Shaping a minibinder for a FixG domain

A phenylalanine, offering its flat, greasy ring from a strand amid charged side chains, marks this site on the C-terminal immunoglobulin-like domain of a FixG protein from a Deltaproteobacteria bacterium. Every structure and outcome here is computed by a model, and none is measured in an experiment.

Target sequence: MEPAQSAAPPIALNQVSVEPEQAAGNWKILWRIANLNSQPLELRAVRLPHGQFKSAEQRFQPAIHLSPKESAEFEISVCCDEPEGLVTENAFLIFQVTRLGEQWRIFARVRVTVNSTGTPVAATELITTQKVGFSGVFDRRH

Starting binder, 72 residues: QLSESESEEELEEMVLKFVERMIRKGIKDPNEIINKVFARVRRNRDLSEEDEDLMVMYFLKFFKAYEERRQQ

The two are predicted to dock like this:
């Protein structure tokens, strides 16, 4: 039995590239996520809820499977229509993740700076994880 | 909705109070803080996944401000 000693799956996340889309203020952002855990992770979905750095939930089909130490890249269309030089604090990527049959949510807090060409550049500041089911949504298996 | 707005305000205040308590106890790891806070909140409340997400975001926003203040 592999003990699930870690309370939370560790990951790393960084923005790889940003390309403008045809609609102004819309960006195709390539992200890289690395599984620093000793166990596989399965990424099922991501969403960016902040109104100034926003994407609706995107489900990965198929889900992104990350073996230990493996990285993967994924693209998200993000809405960010802010002037050059503006900094958005407390933007987030929120991932839905399965690890060893348990559902987790991973929050990556990012700081977004609009650079001199009007391009949003996101820097990951802090990542936290917690199991799904802090409320009555999932308090037991079934 | 007015009840949703009042609920969000109440949720934010609750998160701030729990976080302050954890910090006063000397707990510094944000993952440990958030998991302890949510274990306690869940004991007393039936929260949606959306409300849980809001709580985490309030926590991370507050924690950033707290850490910046401490570095002074």

That ring is the target's Phe92, met by Met57 and Leu60 on the binder's third helix. Substitutions are always in the binder, and each trial is compared with the reference, the best design so far.

If methionine 57 to valine and leucine 60 to aspartate are made together, is the binder stronger or weaker? Far weaker, the model predicts, so the reference stays. Both original side chains rest on the target's Phe92, with Met57 also reaching Phe107 and Leu60 reaching Leu126. The variant has no reliable placement. Shortening one greasy side chain and charging the other probably spoils this patch, though their shares cannot be separated.

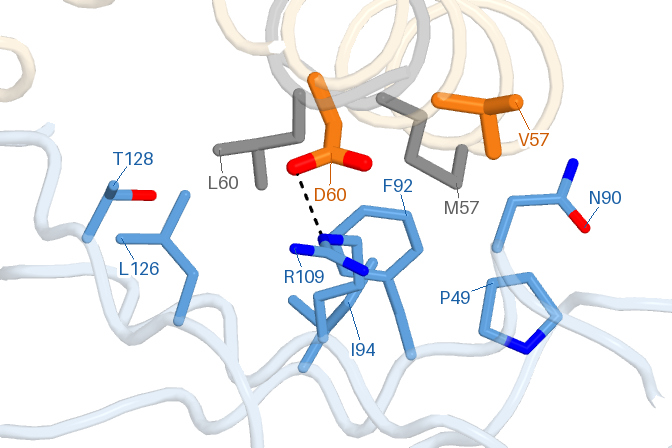
Methionine 57 to valine and leucine 60 to aspartate near the target's Phe92 and Leu126, with old side chains gray, new ones orange and target residues blue. In every panel, a dashed line is a polar contact in that particular model; the text goes by what most predictions agree on, which may be fewer bonds.

True or false: arginine 42 to leucine with leucine 47 to serine boosts affinity. False; predicted affinity falls sharply, and both are dropped. Arg42 lies against the target's Gly133, and the backbone of Leu47 hydrogen-bonds to its Ser135. The model cannot settle on a position for the variant, perhaps because support for this target loop is gone.

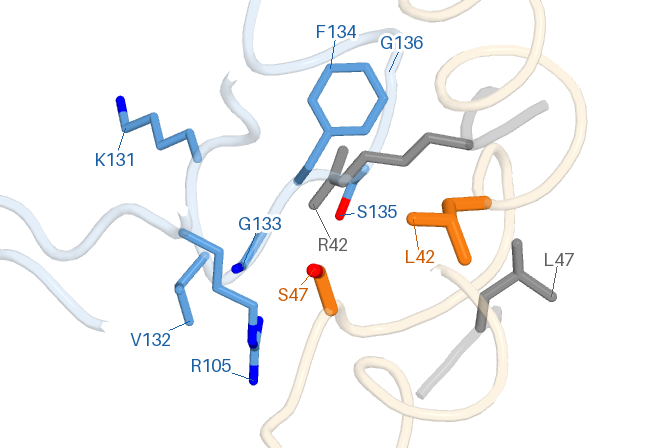
Arginine 42 to leucine and leucine 47 to serine beside the target's Gly133 and Ser135.

With leucine 60 to glutamine alone, does binding go down? Yes, predicted binding drops, and leucine stays. The binder docks differently, with Gln60 hydrogen-bonding to the backbone of the target's Asn90 instead of lying on Phe92 and Leu126. A polar amide seems a poor replacement for hydrocarbon on that surface.

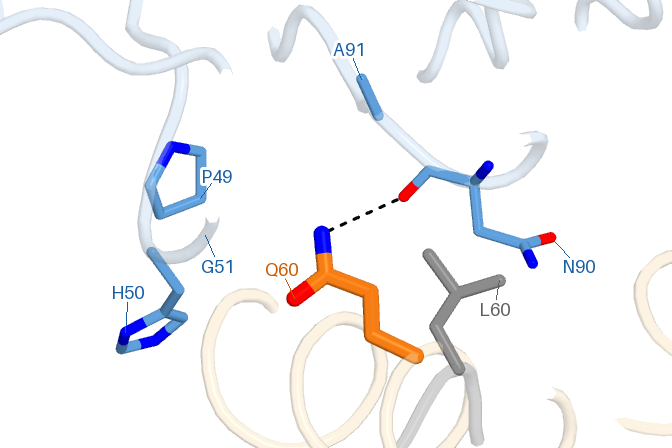
Leucine 60 to glutamine near the target's Asn90 and Ala91, with the old binder laid onto the new pose.

Does lysine 64 to glutamate make a stronger or weaker binder? A weaker one in the prediction, so it is discarded. Lys64 forms salt bridges with the target's Glu89 and Glu125, despite lying near its Arg109 and Arg111. The variant's placement is uncertain, but repulsion from those glutamates plausibly outweighs any attraction to the arginines.

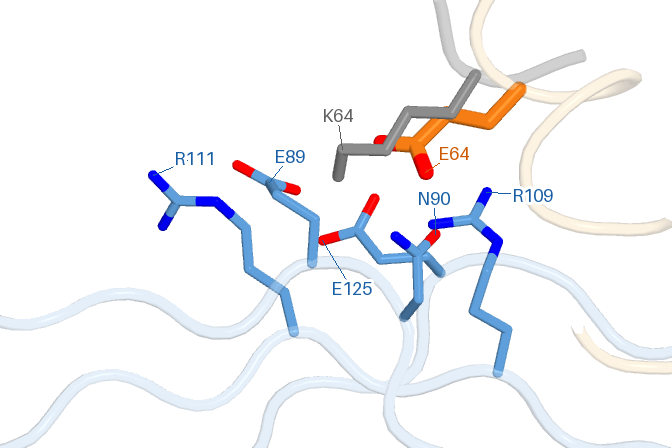
Lysine 64 to glutamate among the target's Glu89, Glu125, Arg109 and Arg111.

True or false: glutamine 1 to leucine with phenylalanine 38 to methionine raises affinity. True, modelled affinity rises, and this becomes the reference. Neither old residue holds the target steadily, nor does Leu1, and Met38 only grazes the target's Gln130. The benefit may be indirect: the binder's Met57 gains the target's Ile94 and Leu60 gains Thr128, although Phe63 leaves Leu126.

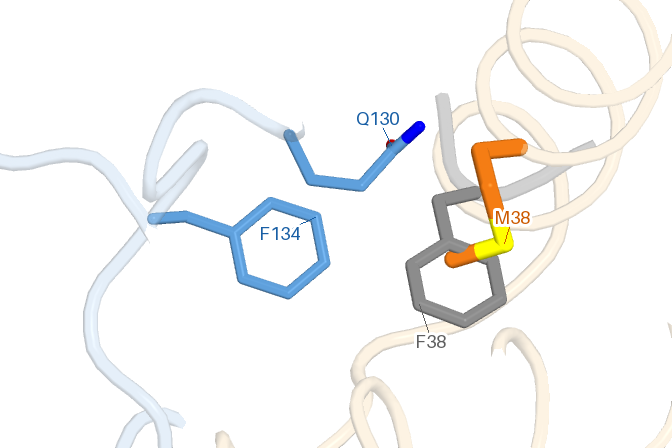
Phenylalanine 38 to methionine near the target's Gln130 and Phe134.

Do aspartate 29 to serine, methionine 57 to isoleucine and lysine 61 to glutamate lower binding? No, predicted binding holds about steady, and the reference is unchanged. Ile57 loses the target's Pro49 and Ile94 but keeps Phe92 and Phe107, suggesting that the rings matter most. Glu61 leans on the target's Asn90 as lysine does, and position 29 remains at the fringe.

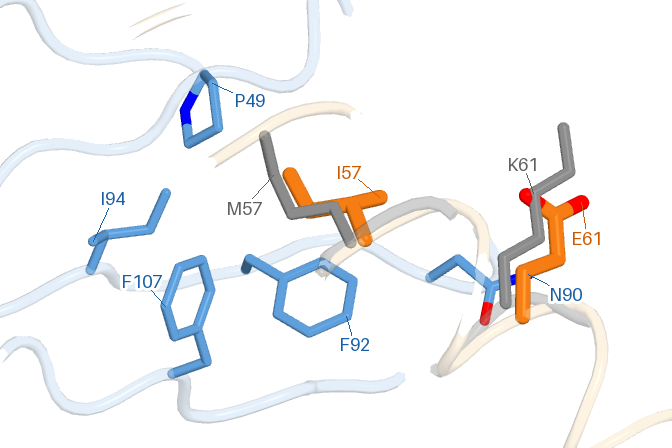
Methionine 57 to isoleucine and lysine 61 to glutamate by the target's Phe92, Phe107 and Asn90.

Is the binder stronger or weaker with glutamate 49 to aspartate, leucine 60 to arginine and lysine 64 to leucine? Much weaker as modelled, and none is kept. Glu49 pairs with the target's Arg105, Leu60 covers Phe92, and Lys64 bridges Glu89 and Glu125. No dependable complex emerges. Charging a greasy position while stripping charge from a paired one is a likely cause, but no substitution is isolated.

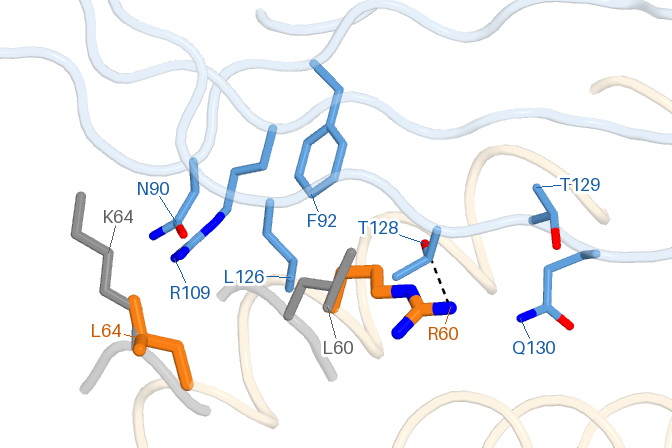
Leucine 60 to arginine and lysine 64 to leucine near the target's Phe92 and Arg109.

True or false: serine 48 to phenylalanine improves affinity. False; computed affinity plunges, so serine stays. Ser48, in the loop before the third helix, has no lasting target contact, and the variant cannot be placed with confidence. Contacts do not explain this, though serine may help start the helix in a way that a bulky ring cannot.

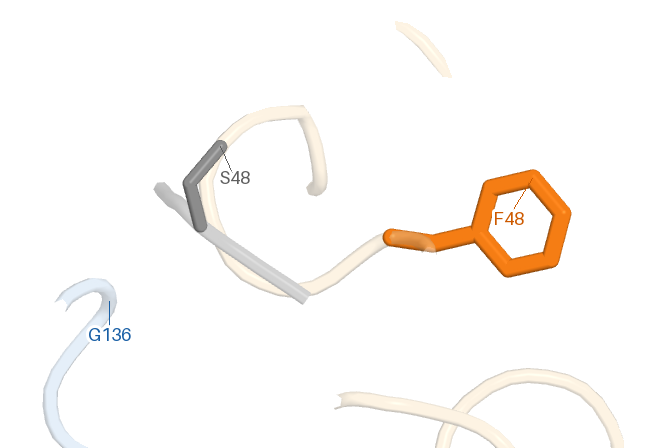
Serine 48 to phenylalanine near the target's Gly136, with the variant laid onto the earlier pose.

With asparagine 31 to glutamine and aspartate 53 to valine, does binding go down? No, predicted binding goes up, and both enter the reference. Asn31 hydrogen-bonds to the target's Ile127 backbone and Thr128, while the longer Gln31 bonds to Thr129 and its backbone. Val53 gives up aspartate's salt bridges to the target's Arg47 and Arg105 but still rests on Arg105 and Phe107. The binder's Glu50 and Glu52 take over those arginines, which may let a nonpolar residue sit beside the ring at little cost. Either substitution could be responsible.

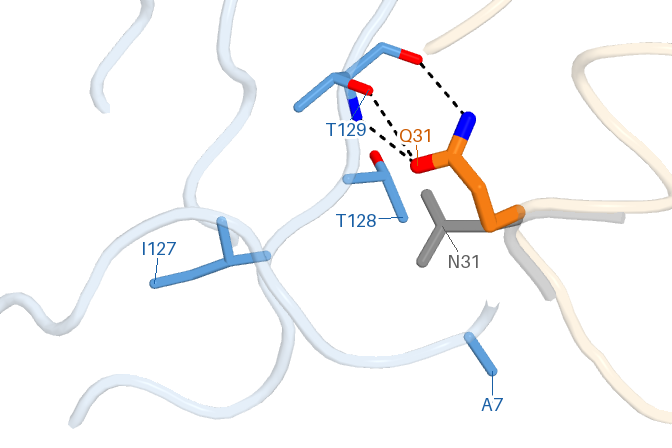
Asparagine 31 to glutamine beside the target's Ile127, Thr128 and Thr129.

Do leucine 47 to isoleucine and glutamate 49 to leucine strengthen or weaken the binder? They are predicted to weaken it greatly and are left behind. Leu47 only brushes the target's Gly136, and Glu49 its Gln96 and Arg105. Such light contacts do not explain why the variant finds no convincing position.

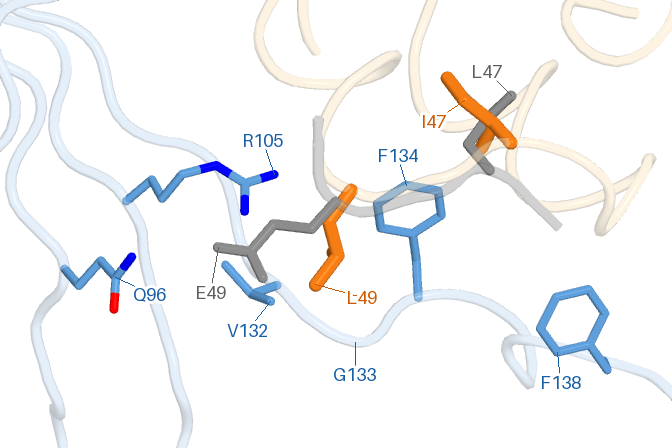
Leucine 47 to isoleucine and glutamate 49 to leucine near the target's Gln96, Arg105 and Phe134.

True or false: aspartate 29 to glutamate boosts affinity. False; expected affinity stays about level, as does the reference. The longer side chain turns a glancing touch on the target's Ala7 into a fuller contact, apparently worth little.

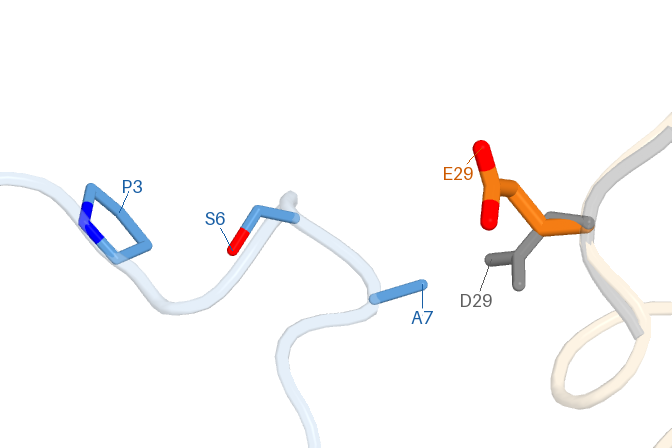
Aspartate 29 to glutamate beside the target's Ser6 and Ala7.

Does binding fall with glutamate 10 to arginine, arginine 45 to glutamate and glutamate 49 to isoleucine? Yes, steeply in the prediction, and all are set aside. Positions 10 and 45 have no steady target contact either way, Ile49 just skims the target's Arg105, and the binder shifts. Losing an acid near that arginine may hurt, but the charge reversals could too.

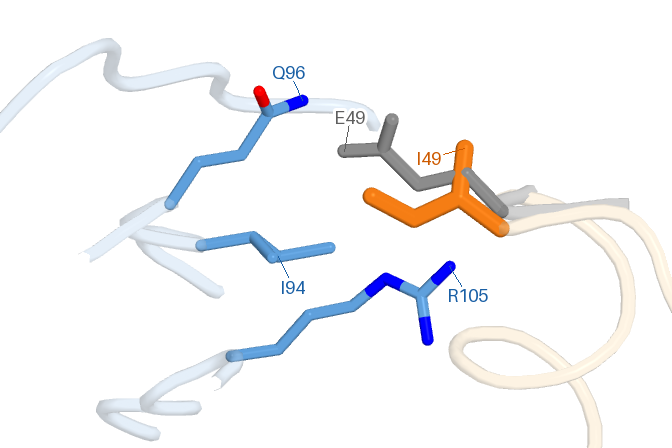
Glutamate 49 to isoleucine near the target's Gln96 and Arg105, with the old binder laid onto the new pose.

Is the binder stronger or weaker with glutamate 10 to aspartate? Stronger, by the model's estimate, and it becomes the reference. Neither acid holds the target, yet the binder shifts: its Glu49 settles on the target's Arg105, Glu52 gains a backbone hydrogen bond with Gln130, and Leu60 regains Leu126. How the shorter side chain brings this about is unclear.

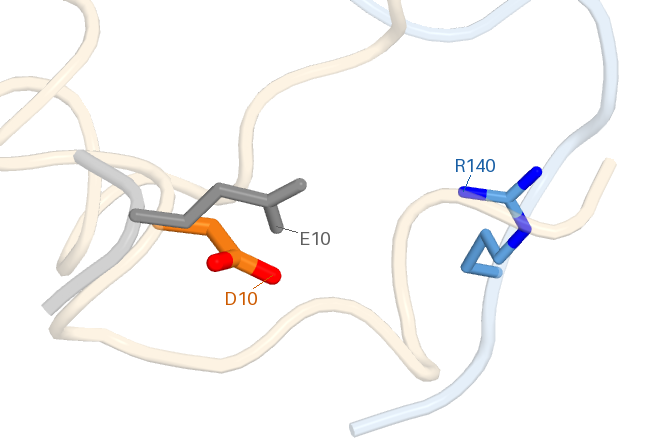
Glutamate 10 to aspartate with the target's Arg140.

True or false: lysine 28 to threonine, aspartate 29 to glutamate and glutamate 68 to lysine raise affinity. True, predicted affinity climbs, and all are carried forward. Position 28 stays clear of the target, and Glu29 gives up aspartate's contacts with the target's Gln5 and Ser6. Lys68 replaces an acid close to the target's Glu89 and lightly touches it, while the binder's Lys64 now also lies against Glu125. Relieved repulsion is a plausible reason, though untested alone.

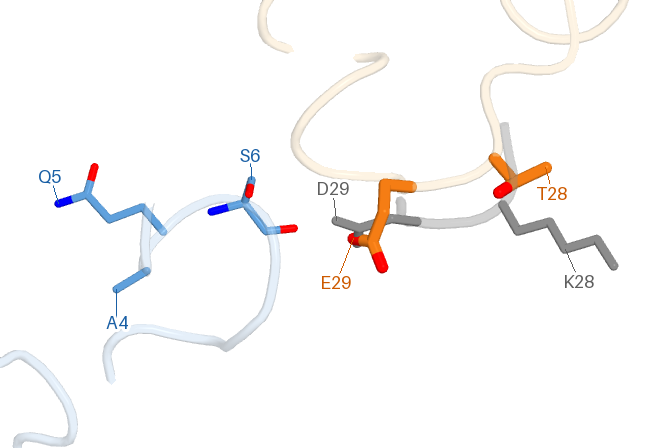
Lysine 28 to threonine and aspartate 29 to glutamate near the target's Gln5 and Ser6.

Do glutamate 29 to tyrosine, arginine 42 to alanine and arginine 43 to glutamate lower binding? Yes, modelled binding drops heavily, and the reference stands. Arg42 hydrogen-bonds to the backbone of the target's Lys131 and lies on Phe134, whereas Ala42 only meets Ser135. Tyr29 reaches the target's Ser6, and position 43 stays out of contact. New contacts elsewhere along the target's Phe134 loop do not compensate, and the missing arginine is a reasonable suspect.

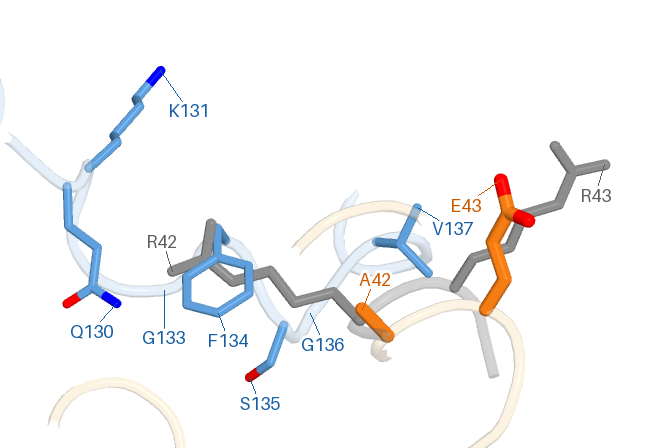
Arginine 42 to alanine and arginine 43 to glutamate by the target's Lys131, Phe134 and Ser135.

Does lysine 36 to arginine give a stronger or weaker binder? Neither; predicted binding is comparable, and lysine stays. The charge is preserved, and neither side chain engages the target.

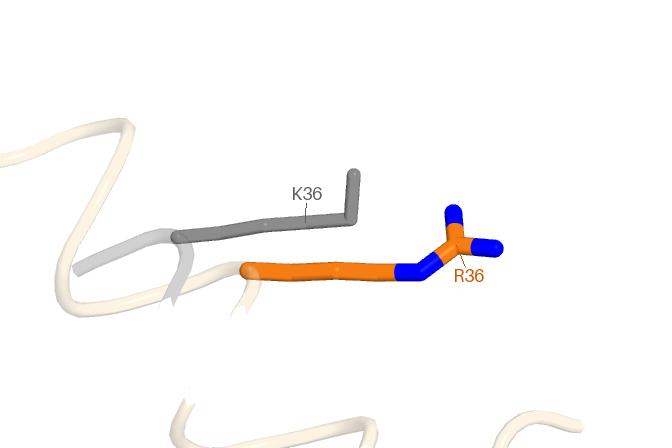
Lysine 36 to arginine, with no target residue close enough to draw.

The best design overall is the reference that gains Thr28, Glu29 and Lys68. It is predicted to bind far better than the start, with a confidently modelled interface.

Final binder: LLSESESEEDLEEMVLKFVERMIRKGITEPQEIINKVMARVRRNRDLSEEDEVLMVMYFLKFFKAYEKRRQQ

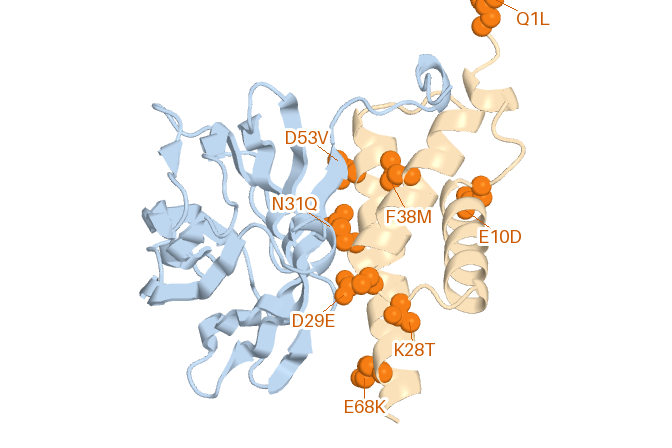
The final complex, with the target pale blue, the binder pale orange and side chains that differ from the start as orange spheres.

The predictions favor a nonpolar face on the binder's third helix, with Val53, Val56, Met57, Leu60 and Phe63 covering the target's Phe107, Phe92 and Leu126, helped by Pro30 on the second helix. Around it they favor complementary charges: binder Glu50, Glu52 and Glu67 for the target's Arg47, Arg105 and Arg109, and binder Lys64 for its Glu89 and Glu125. The binder's Gln31 and Arg42 supply hydrogen bonds to the target's backbone at Thr129 and Lys131.

The model argues against a polar or charged side chain at binder position 60, an acid at 64 and a bulky ring at 48. Replacing Arg42, Leu47 or Glu49 also fares poorly, though only ever in combination with other substitutions. Positions 29, 36 and 61 appear more forgiving.